# A nanobody against a Streptomyces HNH endonuclease motif protein

The target, an HNH endonuclease signature motif containing protein: MSEPDYDFASDEPCGVHQRHTPKPSGTDLHHVWPKGMGGPDVAANKVPVCATGHQNIHRLLRALVATDGDVKPSFEKRFHPGEQKYARLGFERFKRGSL

The starting nanobody: QVQLQESGGGLVAAGGSLRLSCAASGNTSNLLIMGWYRQAPGKERELVASIIKFRPPDYADSVKGRFTISRDNAKNTVYLAMASLKPEDTAVYYCAALDVDNFDFEKFLLGNPDYWGQGTQVTVSS

Modelled complex:
């Protein structure tokens, strides 16, 4: 079964929600460890992601950085498990300074 | 929503030492980078030292080995210990901070942090 065309404004699934692989032409790849935070611009640090997933990963990542990984479970559980996975992976990569 | 207040500036003889402090108040849990800029008369503001959360400090080449930046996360305070001061270190020193909301270290490095302090004068006499 082929993945549907991506629409980051309205489409669920995505790679974060485990339905978007591969990312279609003209859509953004998400740096798991964000580039603006020193994350390398390499394929191993990128995932195709819908707009909602991208925003939610960043929202949770900001909270993880602010709390040193100690976000309230009730807050974290509001996010899709794929968003939780990649936000925490990004946090771990940022914190240790390597992929 | 964040205020930065510097202290510890003053007049010191060449070869002397000073310690600057910058206390952050307000909604400070999101401060990703804190650091120090300085601006000498007739010169552009330049980055002196910075500390990114979870990272070792970084310094301008002109101050390496003489200045030490440190951060007390519990007090939301950053310090600049300045030793072996030279007349060329004479400047207004500004505390600066970047909020995590932007994920953009380069914004800070290019002199465009989210928050600035009011500045504290350091004057090194020959």
């Amino acid at each position: 079964m082929s993945e549907p065309d991506y629409d980051f404004a309205s489409d669920e699934p995505c790679g974060v929600h485990q339905r978007h692989t591969p990312k279609p032409s003209g859509t953004d790849l998400h740096h798991v460890w964000p580039k603006g935070m020193g994350g390398p611009d390499v394929a191993a640090n990128k995932v195709p992601v819908c707009a909602t997933g991208h925003q939610n990963i960043h929202r949770l990542l900001r909270a993880l950085v602010a709390t040193d990984g100690d976000v309230k479970p009730s807050f974290e559980k509001r996010f899709h498990p794929g968003e939780q996975k990649y936000a925490r992976l990004g946090f771990e990569r940022f914190k240790r300074g390597s992929l | 929503q964040v205020q930065l207040q510097e202290s510890g500036g003053g007049l010191v003889a060449a070869g002397g030492s000073l310690r600057l402090s910058c206390a952050a108040s307000g909604n400070t849990s999101n401060l990703l980078i804190m650091g120090w800029y300085r601006q000498a008369p007739g010169k552009e503001r330049e980055l002196v030292a910075s500390i990114i959360k979870f990272r070792p400090p970084d310094y301008a080449d002109s101050v390496k080995g003489r200045f030490t930046i440190s951060r007390d996360n519990a007090k939301n305070t950053v310090y600049l210990a300045m030793a072996s001061l030279k007349p060329e270190d004479t400047a207004v020193y500004y505390c600066a901070a970047l909020d995590v909301d932007n994920f953009d270290f380069e914004k800070f490095l290019l002199g465009n942090p989210d928050y600035w302090g009011q500045g504290t004068q350091v004057t090194v006499s020959s």

Numbering runs sequentially along each chain, with no antibody scheme. The target's site spans a loop (P34 to M37), a helix bearing H58, L61, R62 and V65, and another bearing F91, F94 and K95. The binder meets it mainly through CDR2 (here positions 52 to 55) and CDR3 (100 onward).

All structures and binding outcomes here are computed, and none has been tested experimentally. Each candidate applies swaps to the reference, the best design so far. Swapped residues are always the binder's, and the residues they touch are the target's.

## The CDR2 and CDR3 faces

Q: I52 and R55 rest on target F94, K53 hydrogen-bonds to the V65 and A66 backbone, and F105 touches G36, M37 and F94. What consequence do I52V, K53H, R55Y and F105Y have for predicted binding?

A: It becomes much weaker, and no reliable pose emerges. Losing two long side chains that bond to target backbone may matter, but the swaps cannot be separated.

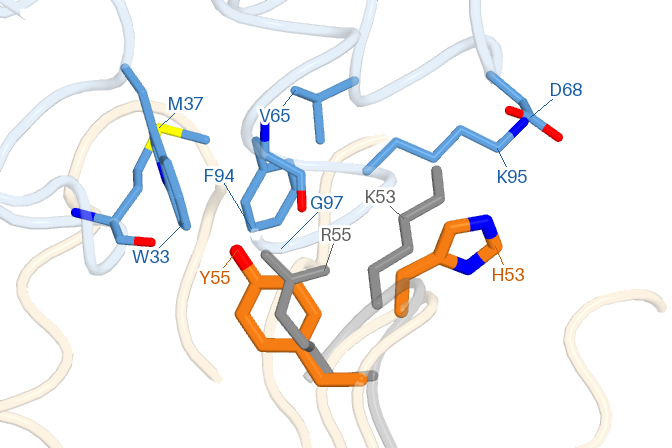
R55Y and K53H on the earlier pose near target V65 and F94, with old side chains gray, new ones orange and target residues blue. The close-ups each come from a single predicted structure, whose polar contacts are dashed; the discussion ignores those that don't recur across predictions.

Q: I52 touches target F94, V100 touches R62, and G111 has no steady partner. Which direction does predicted affinity move with I52M, V100I and G111K?

A: Upward, making this the reference. M52 adds M37, I100 adds V65 and a backbone hydrogen bond to R62, and K111 stays free. Binder F105 now occupies the pocket of P34, M37, H58, L61 and R62, where F103 sat. Larger nonpolar side chains plausibly fill the interface better.

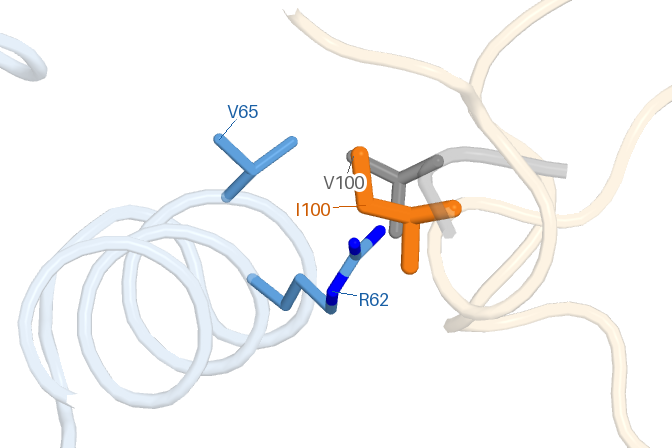
V100I beside target R62 and V65.

Q: F54 lies against target V65, D68, F94 and K95, R55 bonds to F94, F105 fills the pocket, and E106 hydrogen-bonds to H54. Are F54Y, R55V, F105Y and E106L expected to enhance or reduce affinity?

A: They are expected to reduce it sharply, and the pose is uncertain. Adding hydroxyls at packed positions and removing hydrogen-bonding side chains could both cost.

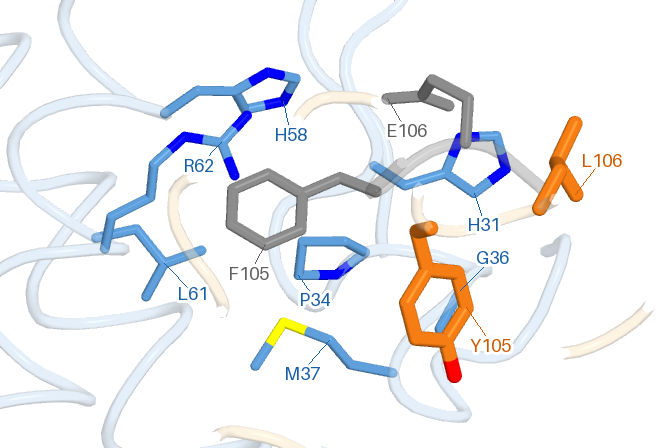
F105Y and E106L on the earlier pose near target P34, M37 and H58.

Q: N30 grazes target A66, I100 covers R62 and V65, N102 brushes R62, and F103 touches G36, M37 and R62. With N30P, I100Y, N102D and F103M, is the candidate a tighter or looser predicted binder than the reference?

A: Far looser, with no dependable placement. Tyrosine may be too bulky at 100, though any of the swaps could contribute.

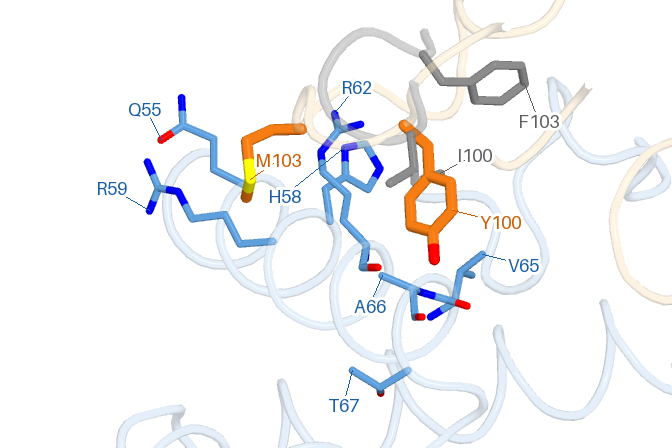
F103M and I100Y on the earlier pose near target H58, R62 and V65.

## Between the helices and beside R62

Q: F54 bridges the target's two helices at V65 and F94. What consequence does F54P alone have for modelled binding?

A: It becomes much weaker, and the model cannot settle on a pose. Proline removes the broad aromatic surface and constrains the backbone, probably undoing that bridge.

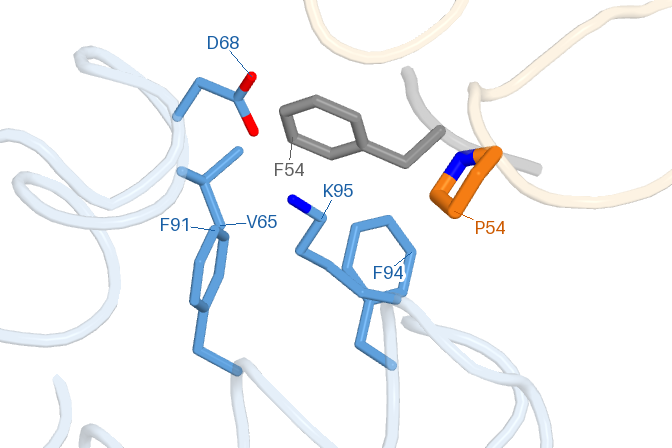
F54P near target V65, D68, F91, F94 and K95.

Q: D101, initially salt-bridged to target R62, now only skims it. Which direction does predicted affinity move with D101Y?

A: Upward, and the swap is kept. Y101 lies against R62. An aromatic ring suits arginine's flat, charged tip and may offer more than a marginal charge pair.

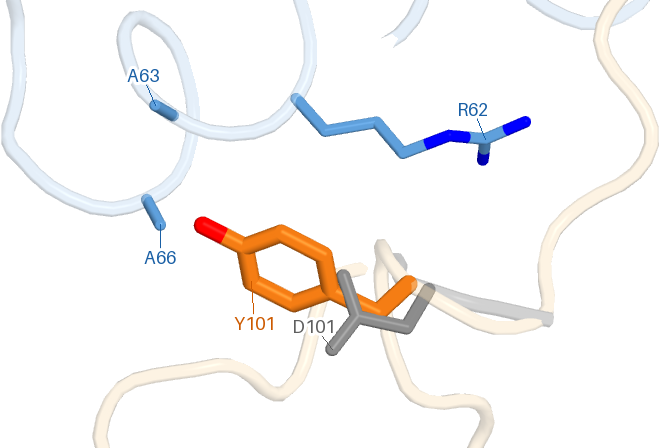
D101Y near target R62, A63 and A66.

Q: S29 grazes target A66, F54 spans both helices, F103 rests on G36 and M37, and F108 brushes G36. Are S29F, F54L, F103V and F108I expected to enhance or reduce affinity?

A: A large reduction is expected. F29 gains A66 and T67, but L54 loses V65 and K95, V103 keeps only its backbone bond to R62, and I108 just reaches K35. Shrinking three aromatics likely sacrifices more than F29 adds.

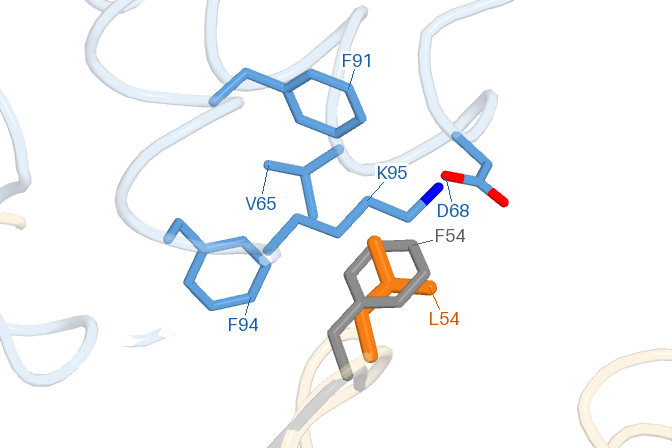
F54L near target V65, F91, F94 and K95.

Q: F103 leans on target G36 and M37 and makes a backbone hydrogen bond to R62. Is the F103I candidate predicted to bind more tightly or loosely than the reference?

A: More loosely. I103 only skims M37 and R62, suggesting that a shorter, branched side chain cannot replace the ring's reach.

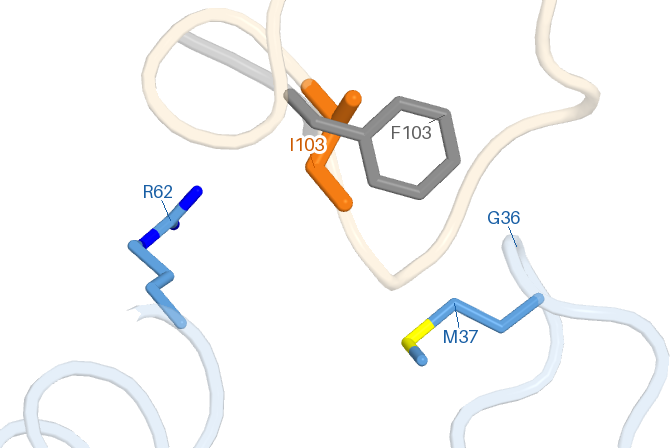
F103I near target G36, M37 and R62.

Q: T28 and N102 have no steady partners, I100 covers target R62 and V65, and K107 grazes K35 and G36. What consequence do T28S, I100V, N102D and K107P have for predicted binding?

A: It becomes much weaker. V100 hardly reaches R62, P107 grazes K35, and S28 and D102 stay free. Binder F103 trades its R62 bond for backbone bonds to the loop, and K53 loses A66. The hold on the R62 helix appears to slacken.

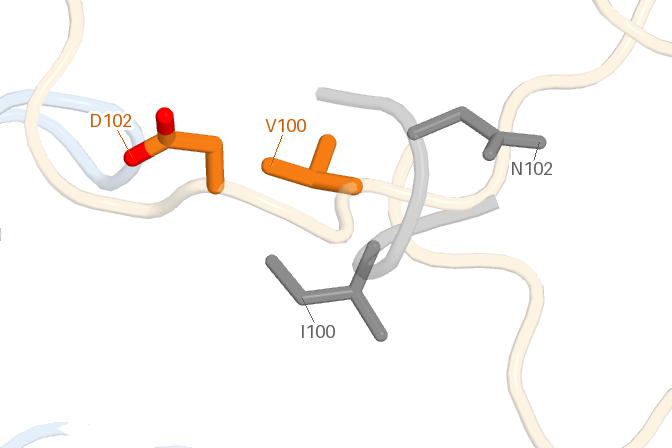
I100V and N102D, with the old binder laid onto the new pose and no target residue close enough to draw.

## Around F94 and G36

Q: R55 rests on target F94 and bonds to its backbone, I100 covers R62 and V65, and F108 brushes G36. Which direction does computed affinity move with R55L, I100L and F108Y?

A: Steeply downward, leaving no trustworthy pose. Leucine cannot supply arginine's side-chain hydrogen bond and branches differently from isoleucine; either might matter.

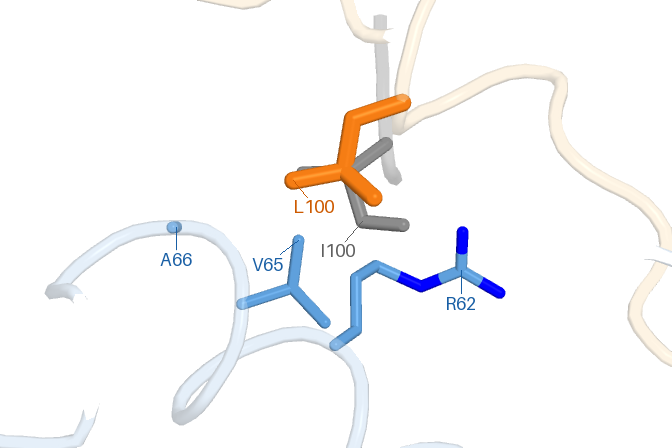
I100L near target R62, V65 and A66.

Q: F54 spans the target's helices, F105 fills the pocket, and F108 brushes G36. Are F54V, F105L and F108P expected to enhance or reduce affinity?

A: They are expected to reduce it greatly, and the placement is unresolved. Losing the ring at 54 is a suspect, given F54P, but is not isolated here.

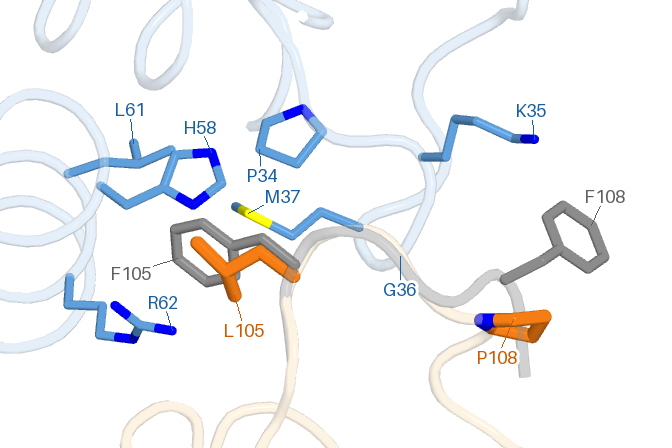
F105L and F108P near target P34, G36, M37 and H58.

Q: S29 grazes target A66, F103 rests on G36 and M37, and E106 lightly touches K35, G36, H54 and H58. Do S29F, F103P and E106N give a tighter or looser predicted binder than the reference?

A: Far looser. The pose shifts, and none of the new residues holds a steady contact. Binder N30 takes over K53's bonds to V65 and A66. Proline may distort CDR3 as well as remove a useful ring.

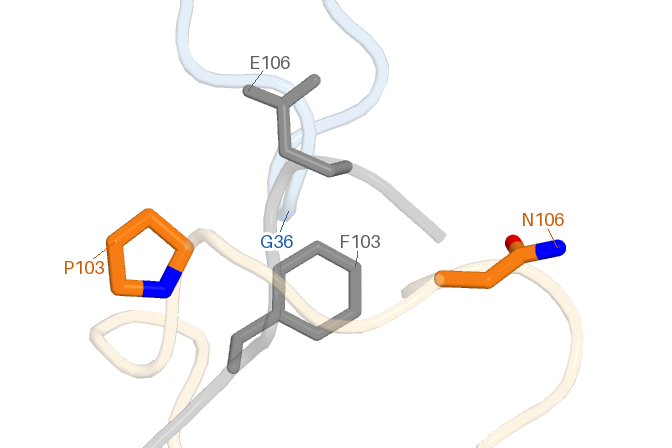
F103P and E106N near target G36, with the old binder laid onto the new pose.

Q: M52 touches target M37 and F94, I100 covers R62 and V65, and Y101 lies on R62. What consequence do the reversions M52I, I100V and Y101D have for modelled binding?

A: It becomes much weaker. I52 loses M37 and D101 only skims R62, while V100 keeps the same partners. Reduced packing is a plausible cause.

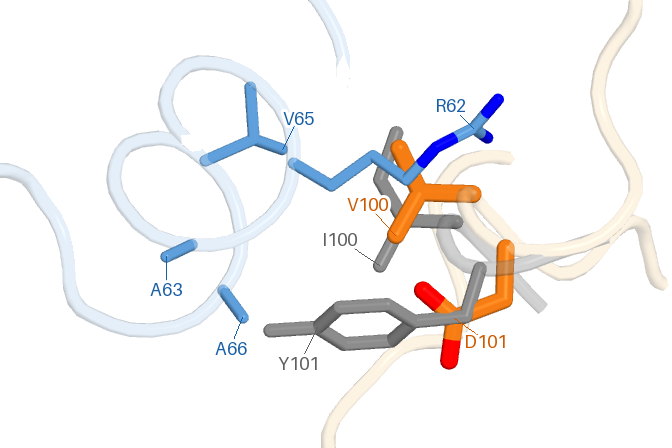
I100V and Y101D near target R62, V65 and A66.

Q: L32 grazes target V65 and F94, R55 bonds to F94, Y101 lies on R62, and K107 brushes K35 and G36. Which direction does predicted affinity move with L32W, R55V, Y101L and K107S?

A: Far downward, without a credible pose. Every candidate replacing R55 fares this way, which hints at its value, although each carries other swaps.

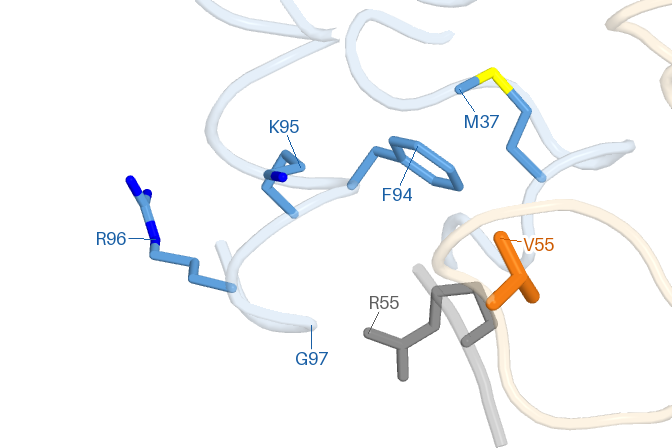
R55V near target M37, F94 and K95.

## The pocket and the R62 helix

Q: Y101 lies on target R62, F105 fills the pocket, F108 brushes G36, and L109 has no steady partner. Are Y101D, F105L, F108Y and L109S expected to enhance or reduce affinity?

A: They are expected to enhance it, and all four enter the reference. L105 keeps the pocket contacts except L61, Y108 settles on G36, and binder E106 gains H58. D101 only skims R62, and S109 stays free. A better fit near the loop may outweigh losing Y101. F105L and F108Y each appeared in an earlier losing candidate, so a group's result need not describe each member.

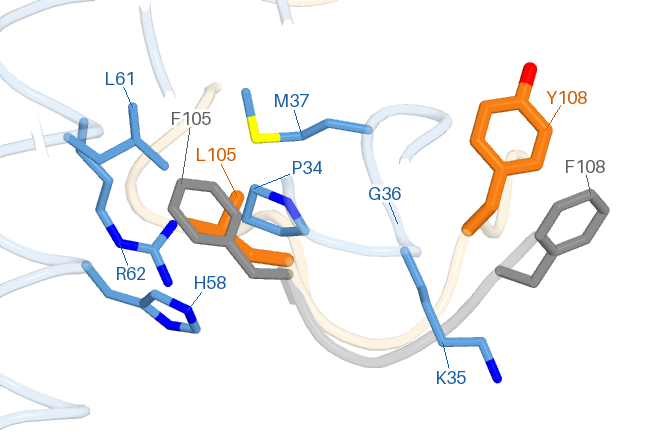
F105L and F108Y near target P34, G36, M37 and H58.

Q: L105 touches target P34, M37, H58 and R62 and bonds backbone to backbone with G36. Is the L105F candidate a tighter or looser predicted binder than the reference?

A: Looser. F105 regains L61 and adds a backbone bond to K35, but binder E106 loses its H54 bond and its packing against H58. In this setting, the smaller leucine seems to let E106 seat better.

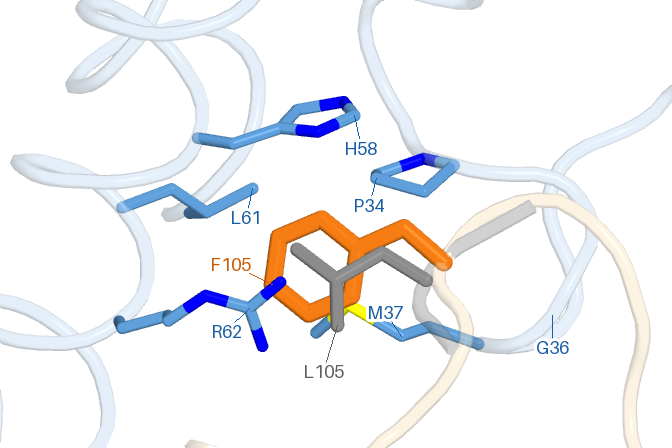
L105F near target P34, M37, H58 and L61.

Q: I100 covers target R62 and V65, with a backbone hydrogen bond to R62. What consequence does I100V alone have for predicted binding?

A: It becomes much weaker. V100 keeps the same partners, so the contacts do not explain the drop. Isoleucine's extra carbon may simply make a closer fit.

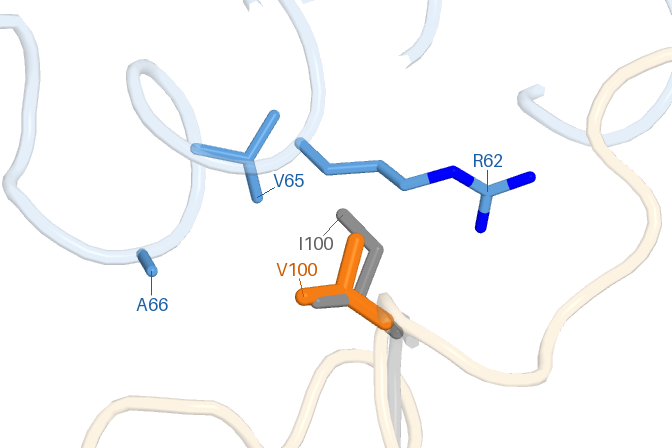
I100V near target R62, V65 and A66.

## What this target wants

The best design comes from the fifteenth candidate and carries I52M, V100I, F105L, F108Y, L109S and G111K. Its modelled interface is confident, and it is predicted to bind far better than the start.

Its sequence: QVQLQESGGGLVAAGGSLRLSCAASGNTSNLLIMGWYRQAPGKERELVASIMKFRPPDYADSVKGRFTISRDNAKNTVYLAMASLKPEDTAVYYCAALDIDNFDLEKYSLKNPDYWGQGTQVTVSS

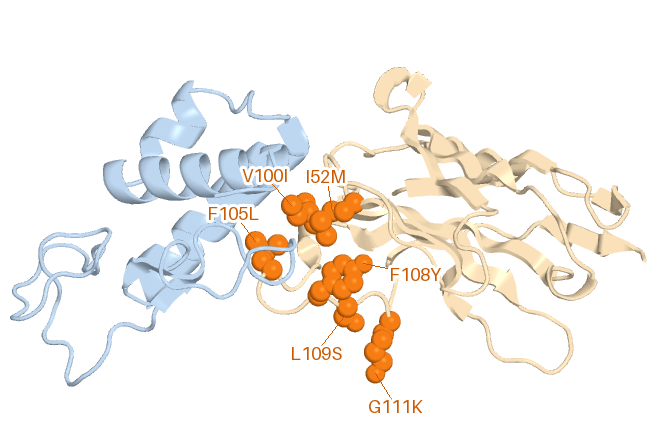
The final complex, target pale blue and binder pale orange, with side chains that differ from the start as orange spheres.

In CDR2, the predictions favor phenylalanine at 54, bridging the target's helices. Around it they favor M52 against target M37 and F94, and the long K53 and R55 bonding to target backbone, although these three are never swapped alone.

In CDR3, single swaps support isoleucine over valine at 100, phenylalanine over isoleucine at 103, and leucine over phenylalanine at 105 in the final setting. Binder E106 offers hydrogen bonds to the target's H54 and H58, and Y108 covers G36. Tyrosine at 101 helps in an earlier reference, but the best design does without it.

The predictions argue against proline at 54, smaller side chains at 54, 100 or 103 and, less directly, losing R55. They favor well-fitted nonpolar side chains edged by hydrogen bonds, with no more bulk in the pocket than its neighbors can accommodate.